Engineer: What surface does this minibinder cover?

Analyst: It covers a patch of strands, loops and nearby helices on an iron chaperone from Devosia sp. Every structure and binding outcome here is computed, with nothing measured.

Engineer: The target sequence is: MTVEPDNAGVAGSAAVDAYLARTPEPFRQAMADIRALLRSAAPDAREALVYGVPGIRQKGPLVCYAAFKAHCGFYPMDPVLLERFAPELTGFKTAKGTIQFTPDQPVPADLILRIVAARLEQDKAKGGRRG

The starting binder is: GNMSGLSRRELEEKFPGFLDSAFRLYMKGKLEPVEIMIEAMSVLRSYGVPEENVEEYAEELFDLFMKRVEEKRRRQ

Predicted starting complex, target first:
């Protein structure tokens, strides 16, 4: 088993850079916009490719985002959060644990920020339990 | 209950249907790896896995799925 080196910060950001570089417009700008929001919302989180797509981590994965051939995805990484925010997502497909969007109809920035805040709260509650 | 402390082998033995389905859907272009990870967490929760184990077990299932993908690509 290969142990991943402790380079998630710089090496992880470089991997996200490479992902964006091979993503065609207008999807690239949509990815870059989410990336900037995540840096603002979770400045202590580390960028990485998480399950093959851009994302951020602290103790564990927080959120992911991706560009595909015909759409983009934003992944809260918790189906319960997706359900909690469902009334604000009526204009988006939420299949397969993702919020599907296109560059013409991005996920609202304030919603992304609130989802990240909720994920950070969940991540802070991990570990340190008896046991 | 007894859904804590599971080894990689035990996870593979308990969730072969998940692994078979994930592989088939991925190869058909119907699921992406990140979606498979999310589905793994959902399946584990439905089987009563304690919340503190869900992510770690899902990552083991994901690694097993990726191993099957790697094996297939090596044969191409």
């Amino acid at each position: 088993m290969t142990v991943e080196p402790d380079n998630a910060g710089v090496a992880g950001s470089a991997a996200v850079d490479a992902y964006l570089a091979r993503t065609p417009e207008p999807f690239r700008q949509a990815m870059a916009d989410i990336r900037a929001l995540l840096r603002s919302a979770a400045p202590d989180a580390r960028e990485a490719l998480v399950y093959g797509v851009p994302g951020i981590r602290q103790k564990g994965p927080l959120v992911c985002y991706a560009a595909f051939k015909a759409h983009c995805g934003f992944y809260p990484m918790d189906p319960v959060l997706l359900e909690r925010f469902a009334p604000e997502l009526t204009g988006f497909k939420t299949a397969k644990g993702t919020i599907q969007f296109t560059p013409d109809q991005p996920v609202p920035a304030d919603l992304i920020l609130r989802i990240v805040a909720a994920r950070l709260e969940q991540d802070k509650a991990k570990g340190g339990r008896r046991g | 209950g007894n859904m804590s402390g599971l080894s990689r082998r035990e996870l593979e033995e308990k969730f072969p249907g998940f692994l078979d389905s994930a592989f088939r859907l991925y190869m058909k272009g119907k699921l992406e790896p990140v979606e498979i990870m999310i589905e793994a967490m959902s399946v584990l929760r439905s089987y009563g896995v304690p919340e503190e184990n869900v992510e770690e077990y899902a990552e083991e299932l994901f690694d097993l799925f990726m191993k099957r993908v790697e094996e297939k690509r090596r044969r191409q």

Where do they meet?

Analyst: The binder's helix 3 lies against the target's Tyr51, Val53, Tyr75, Met77 and Gly97, while helix 4 reaches the target's Tyr51 and Lys126. Replacements are always in the binder, and each candidate is compared with the reference, the best design so far.

Engineer: What happens with Lys30 to His and Glu35 to Arg?

Analyst: The pair is predicted to impair binding. Loop residue Lys30 has no steady contact, but Glu35 in helix 3 hydrogen-bonds to and packs against the target's Tyr75. Arginine reverses the charge and may spoil that pairing, though the candidate has no reliable pose to inspect.

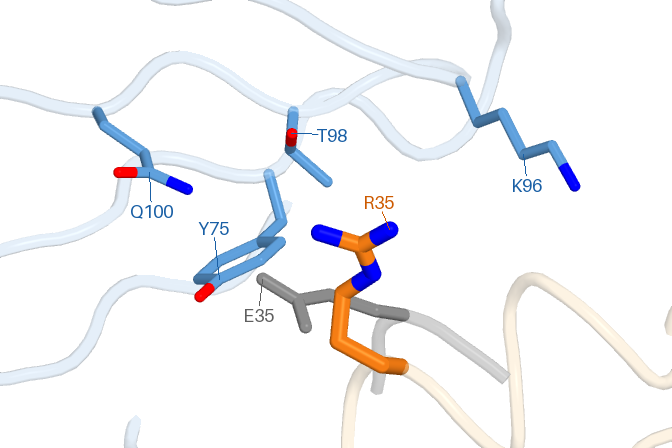
Glu35 to Arg near the target's Tyr75, Lys96 and Thr98, with the old side chain gray, the new one orange and target residues blue. The close-ups each come from a single predicted structure, whose polar contacts are dashed; the text goes by what most predictions agree on, which may be fewer bonds.

Engineer: And Val34 to Ala with Glu59 to Thr?

Analyst: This candidate comes out behind in the prediction, its placement uncertain. Val34 in helix 3 nestles against the target's Tyr51, Val53 and Tyr75, and Glu59 in helix 4 hydrogen-bonds to that same Tyr51. Both replacements are shorter and may fall out of reach.

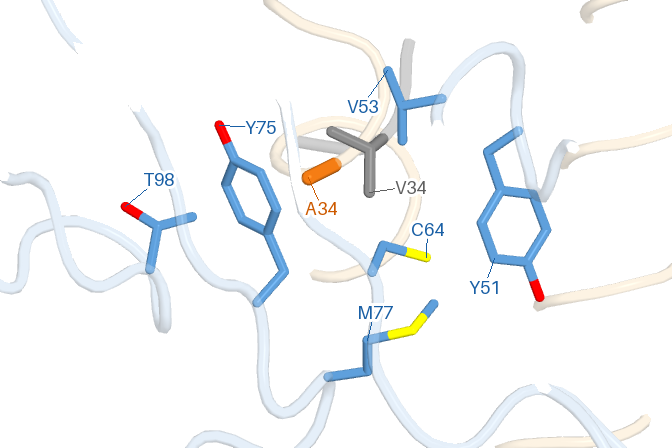
Val34 to Ala beside the target's Tyr51, Val53 and Tyr75.

Engineer: How about Glu35 to Gly, Ile38 to Met and Glu59 to Asp?

Analyst: They are expected to hurt. Ile38 in helix 3 rests on the target's Tyr75, Met77 and Gly97, where methionine would be more flexible. Glycine removes Glu35's hydrogen-bonding group, and aspartate shortens Glu59. No dependable pose emerges, and any of these could be responsible.

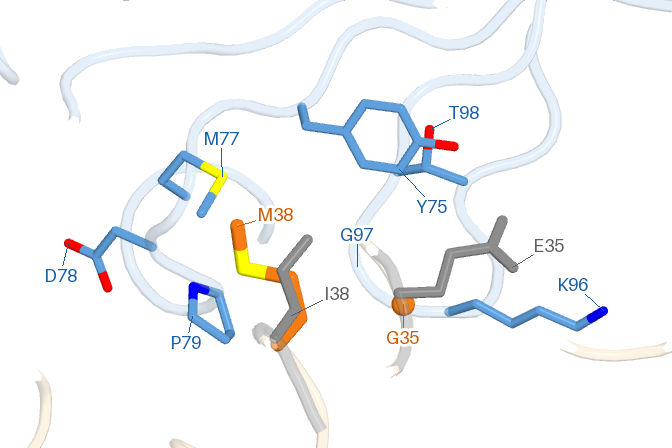
Ile38 to Met and Glu35 to Gly, laid onto the earlier pose, near the target's Tyr75, Met77 and Gly97.

Engineer: What about Leu31 to Asp and Phe62 to Leu?

Analyst: Predicted binding is about unchanged, so the reference stays. Loop position 31 has no steady contact either way. Phe62 in helix 4 packs against the target's Tyr51, which leucine only grazes. New contacts from the binder's Ile38 and Glu39 to the target's Lys96 may compensate.

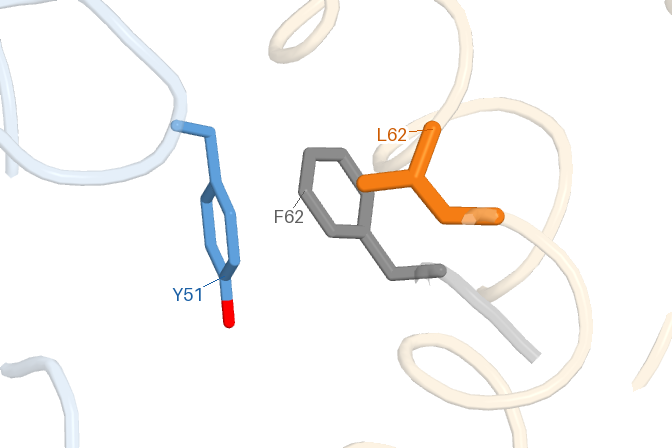
Phe62 to Leu beside the target's Tyr51.

Engineer: Suppose we take Met37 to Leu and Glu59 to Asp?

Analyst: That is predicted to destabilize the complex. Met37 in helix 3 and Glu59 both meet the target's Tyr51. Branched leucine may fit poorly, or aspartate may miss the hydrogen bond, but the pose is too uncertain to tell.

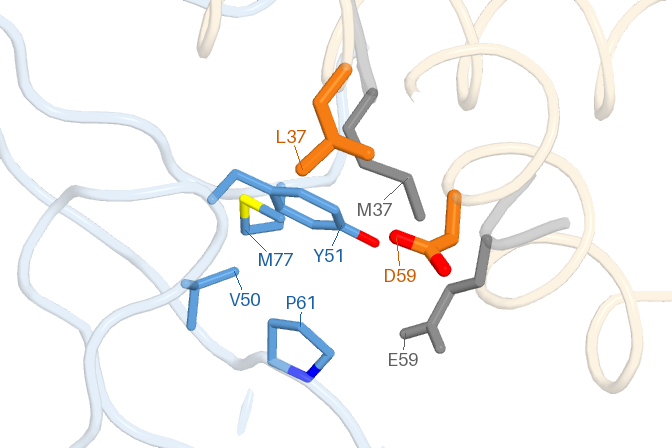
Glu59 to Asp and Met37 to Leu around the target's Tyr51.

Engineer: And Glu55 to Leu with Glu59 to Phe?

Analyst: The prediction puts them behind, without a trustworthy pose. In helix 4, Glu55 forms a salt bridge with the target's Lys126, and Glu59 bonds to the target's Tyr51. Hydrophobic side chains can make neither interaction, a plausible cause.

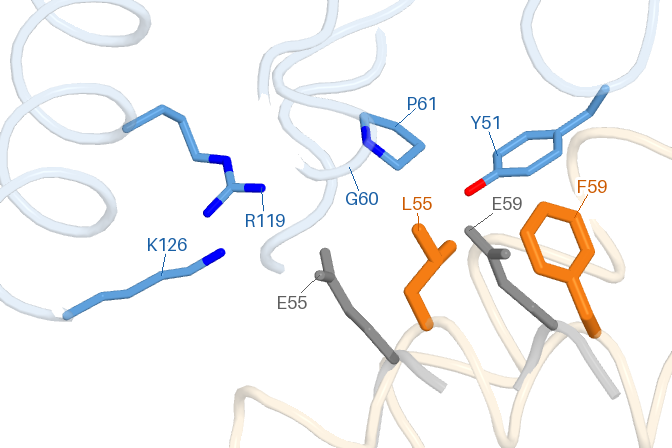
Glu55 to Leu and Glu59 to Phe near the target's Tyr51 and Lys126.

Engineer: How do Lys30 to Ala and Val34 to Met fare?

Analyst: Binding is predicted to be impaired, again with no clear placement. Lys30 has no steady partner, so suspicion falls on methionine crowding the target's Tyr51, Val53 and Tyr75. With alanine also in a losing candidate, valine's size may suit this spot.

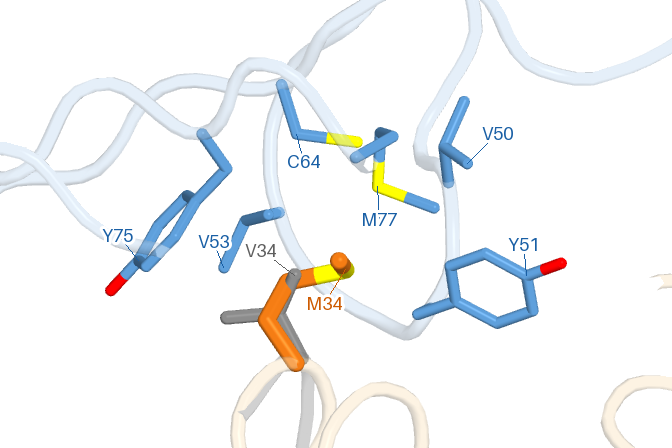
Val34 to Met among the target's Tyr51, Val53 and Tyr75.

Engineer: What do Met37 to Ala and Glu51 to Tyr do?

Analyst: They are predicted to stabilize the complex, and both enter the reference. Ala37 still packs against the target's Tyr51. In helix 4, the binder's Glu51 has no steady contact, whereas tyrosine lies against the target's Gln122 and Lys126. The binder's Arg45 also gains a salt bridge with the target's Asp78. The ring probably adds useful surface, though its share isn't isolated.

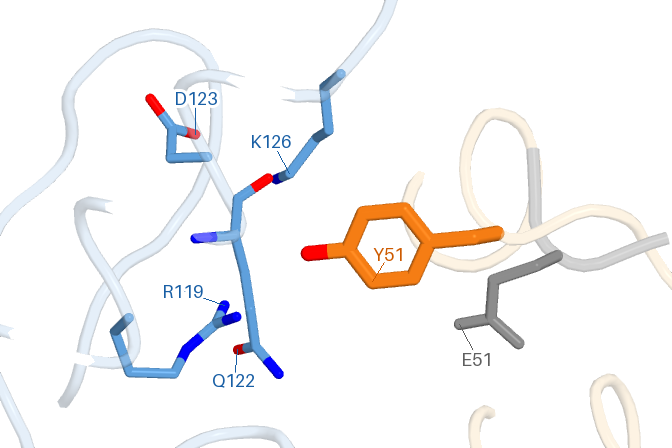
Glu51 to Tyr near the target's Arg119, Gln122 and Lys126.

Engineer: What of Glu32 to Pro, Tyr47 to Glu and Glu55 to Asp?

Analyst: This candidate comes out far ahead in the prediction and becomes the reference. Pro32 keeps the glutamate's packing on the target's Phe68 and may stiffen the loop before helix 3. Position 47, in that helix, has no steady contact. Asp55 keeps the target's Pro61 and Lys126 as partners but gives up a salt bridge to Arg119. The binder's Glu35 regains its hydrogen bond to the target's Tyr75. These shifts don't fully explain so large a gain.

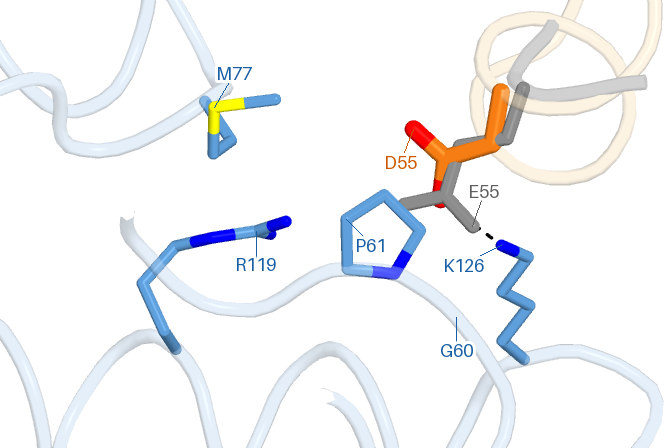
Glu55 to Asp near the target's Pro61, Arg119 and Lys126.

Engineer: And Glu35 to Gln with Ala37 to Val?

Analyst: They are expected to hurt badly. Gln35 hydrogen-bonds to the target's Thr98 instead of Tyr75, perhaps because a neutral amide accepts hydrogen bonds less well than a carboxylate. Val37 still touches the target's Tyr51, but its branching is less favorable in a helix. A new contact between the binder's Glu52 and the target's Lys126 doesn't offset the loss.

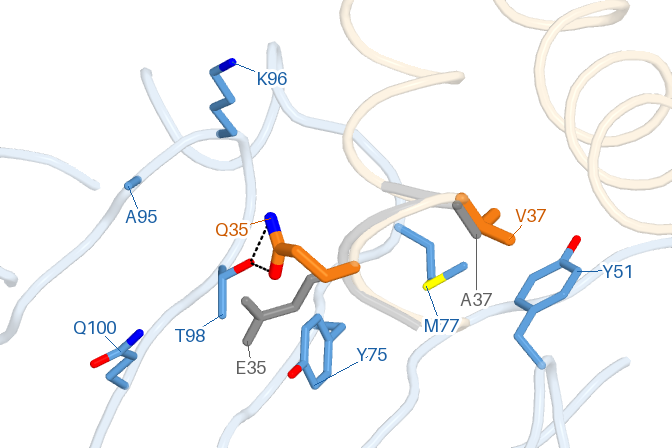
Glu35 to Gln and Ala37 to Val near the target's Tyr51, Tyr75 and Thr98.

Engineer: How about Glu35 to Gln, Tyr51 to Asn and Asp55 to Met?

Analyst: The predicted complex is greatly destabilized. Gln35 only brushes the target's Tyr75 and Thr98. Asn51 loses the binder tyrosine's hydrogen bond to the target's Arg119 and its packing on Gln122. Met55 trades the target's Pro61 and Lys126 for Met77, which the binder's Ile38 stops touching. The damage probably has several sources.

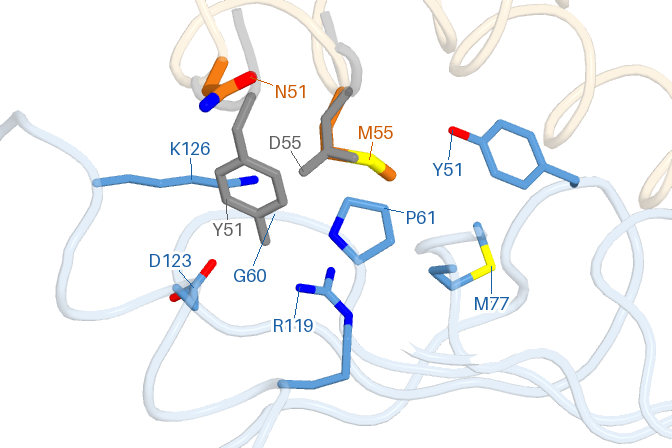
Asp55 to Met and Tyr51 to Asn near the target's Met77, Arg119 and Lys126.

Engineer: What happens with Pro33 to Glu and Ile38 to Leu?

Analyst: The pair is predicted to improve binding, and both carry forward. Position 33, early in helix 3, only skims the target's Tyr51 either way. Leu38 meets the target's Tyr75, Met77 and Gly97, just as isoleucine does. Leucine may fit better or favor the helix, but the contacts leave the gain unexplained.

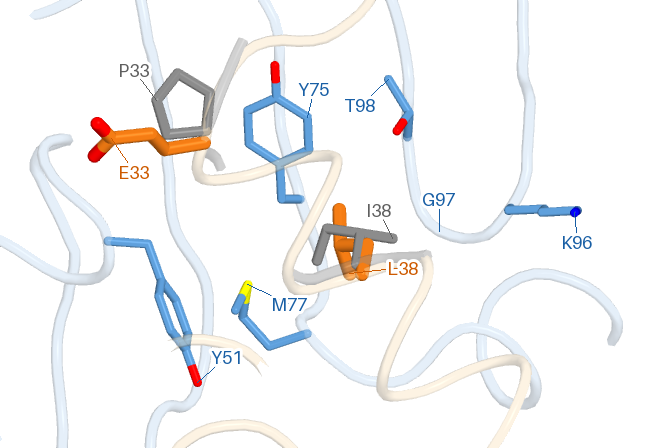
Ile38 to Leu and Pro33 to Glu near the target's Tyr51, Tyr75, Met77 and Gly97.

Engineer: And Glu13 to Arg, Ser21 to Arg and Lys72 to Glu?

Analyst: The prediction is about level, and the reference stands. These positions, in helices 1, 2 and 4, have no steady target contact before or after, so their charges probably matter little.

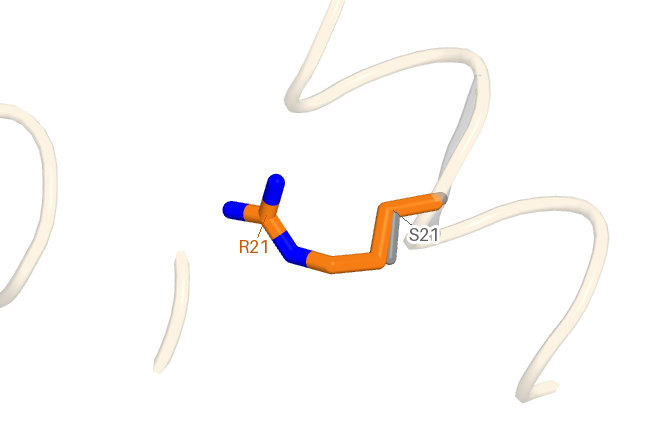
Ser21 to Arg, with no target residue close enough to draw.

Engineer: What about Lys28 to Ser with Lys72 to Glu?

Analyst: They are expected neither to help nor to hurt, and aren't kept. Neither position 28, in helix 2, nor position 72 engages the target with either side chain.

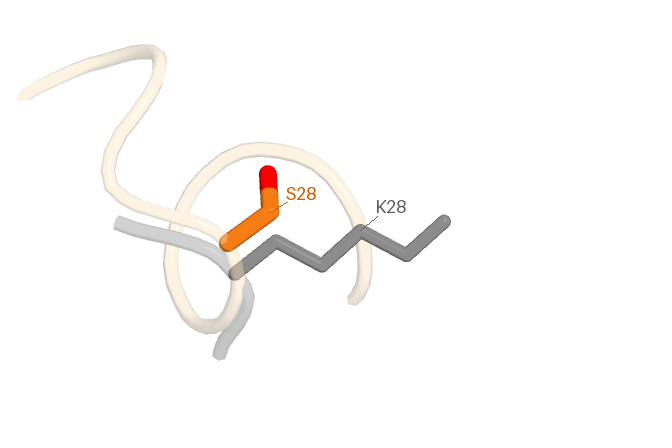
Lys28 to Ser, with no target residue near enough to show.

Engineer: How do Asp55 to Tyr and Glu56 to Met compare?

Analyst: They fall behind in the prediction. Tyr55 hydrogen-bonds to the target's Arg119 and Met77 backbone, but loses the packing on Pro61 and the salt bridge with Lys126. Neighboring position 56 has no steady contact either way. Leucine, methionine and tyrosine at 55 all appear in losing candidates, suggesting that the negative charge matters.

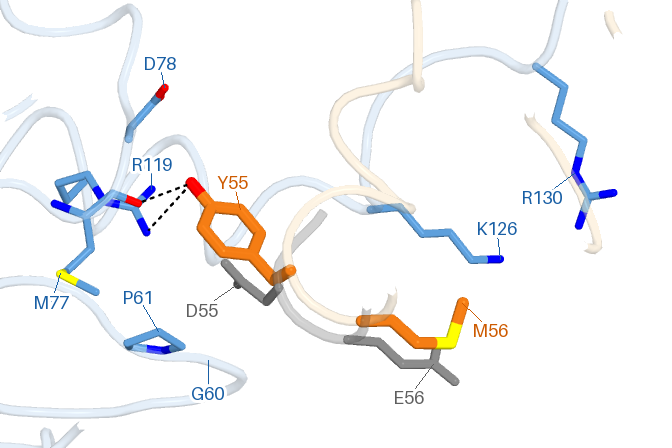
Asp55 to Tyr and Glu56 to Met near the target's Met77, Arg119 and Lys126.

Engineer: And Arg8 to Lys with Glu60 to Leu?

Analyst: Predicted binding hardly moves, so neither is adopted. Position 8 in helix 1 stays positive and position 60 in helix 4 turns hydrophobic, both without steady target contact.

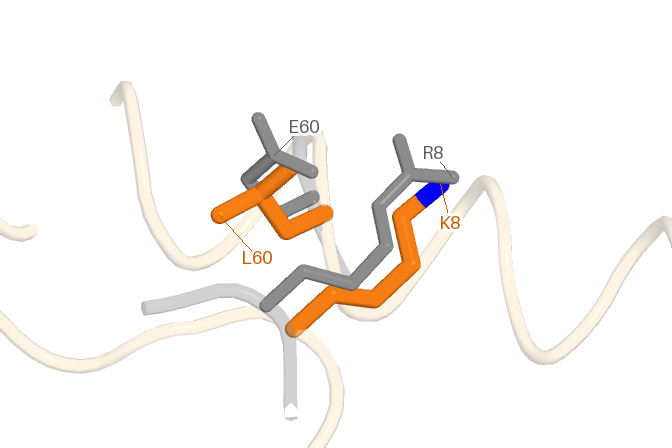
Arg8 to Lys and Glu60 to Leu, with no target residue within drawing range.

Engineer: What do Pro32 to Tyr and Glu39 to Asp do?

Analyst: They are predicted to impair binding severely. Tyr32 still packs on the target's Phe68 but lacks proline's rigidity. In helix 3, Glu39 packs against and forms a salt bridge with the target's Lys96, contacts the shorter aspartate loses. The binder's Glu35 and Met41 also let go of the target's Tyr75 and Pro79, respectively, suggesting the helix shifts.

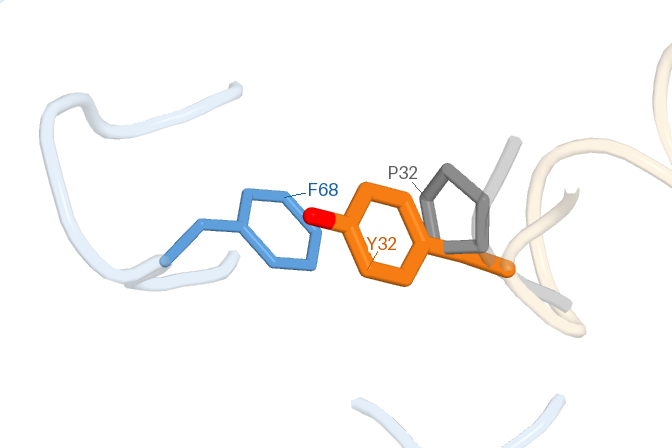
Pro32 to Tyr beside the target's Phe68.

Engineer: How about Gly1 to Asn, Arg9 to Glu and Glu60 to Leu?

Analyst: These are expected to hurt. None has a steady target contact before or after, whether at the chain's start, in helix 1 or in helix 4, so the contacts offer no explanation.

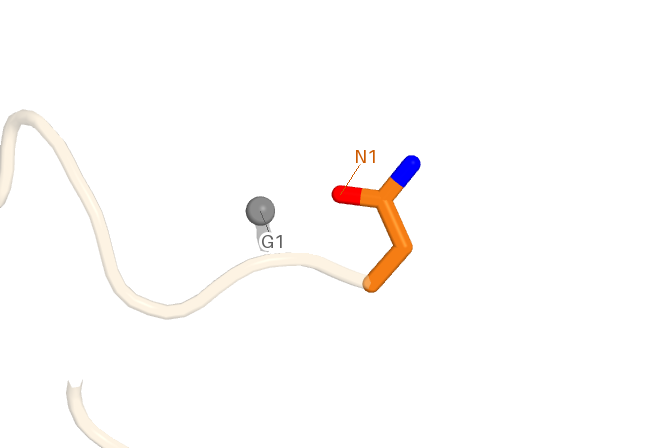
Gly1 to Asn, with the old binder laid onto the new pose and no target residue close enough to draw.

Engineer: And Lys14 to Arg, Gly17 to Ala and Lys67 to Arg?

Analyst: The prediction is essentially a tie, leaving the reference in place. These mild replacements in helices 1, 2 and 4 neither make nor break a steady target contact.

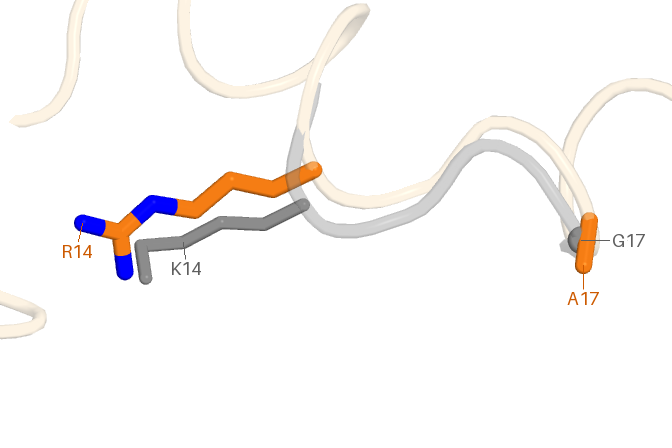
Lys14 to Arg and Gly17 to Ala, with no target residue nearby to show.

Engineer: Which design is best overall?

Analyst: The one carrying Pro32, Glu33, Ala37, Leu38, Glu47, Tyr51 and Asp55. It comes out far ahead of the start, with a confidently predicted interface.

Its sequence is: GNMSGLSRRELEEKFPGFLDSAFRLYMKGKLPEVEIALEAMSVLRSEGVPYENVDEYAEELFDLFMKRVEEKRRRQ

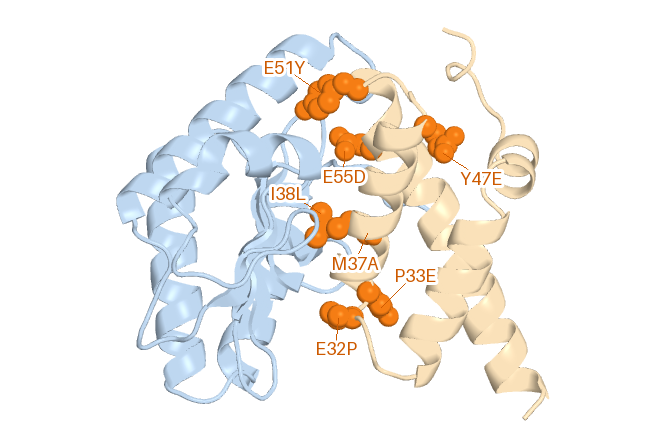
The whole final complex, with the target pale blue, the binder pale orange and side chains that differ from the start as orange spheres.

Engineer: So what does this target want from a binder?

Analyst: The predictions favor a compact hydrophobic face on helix 3. The binder's Val34, small Ala37 and Leu38 cover the target's Tyr51, Val53, Tyr75 and Met77, while Met41 and Ser42 reach the target's Pro79. Alongside, the binder's Pro32 meets the target's Phe68, and its Phe62 meets the target's Tyr51.

Around that face, they favor matched polar partners: binder Glu35 for target Tyr75, Glu39 for Lys96, Arg45 for Asp78, a tyrosine at 51 for Arg119 and Gln122, and an acid at 55 for Lys126.

They argue against removing the negative charge at binder positions 35 or 55, shortening Glu39, resizing Val34 or branching at 37, and replacing Glu59 only ever accompanies a predicted loss in the starting design. Changes away from the interface mostly make little predicted difference, though they can hurt. Because the replacements come in groups, each single-position preference remains an inference.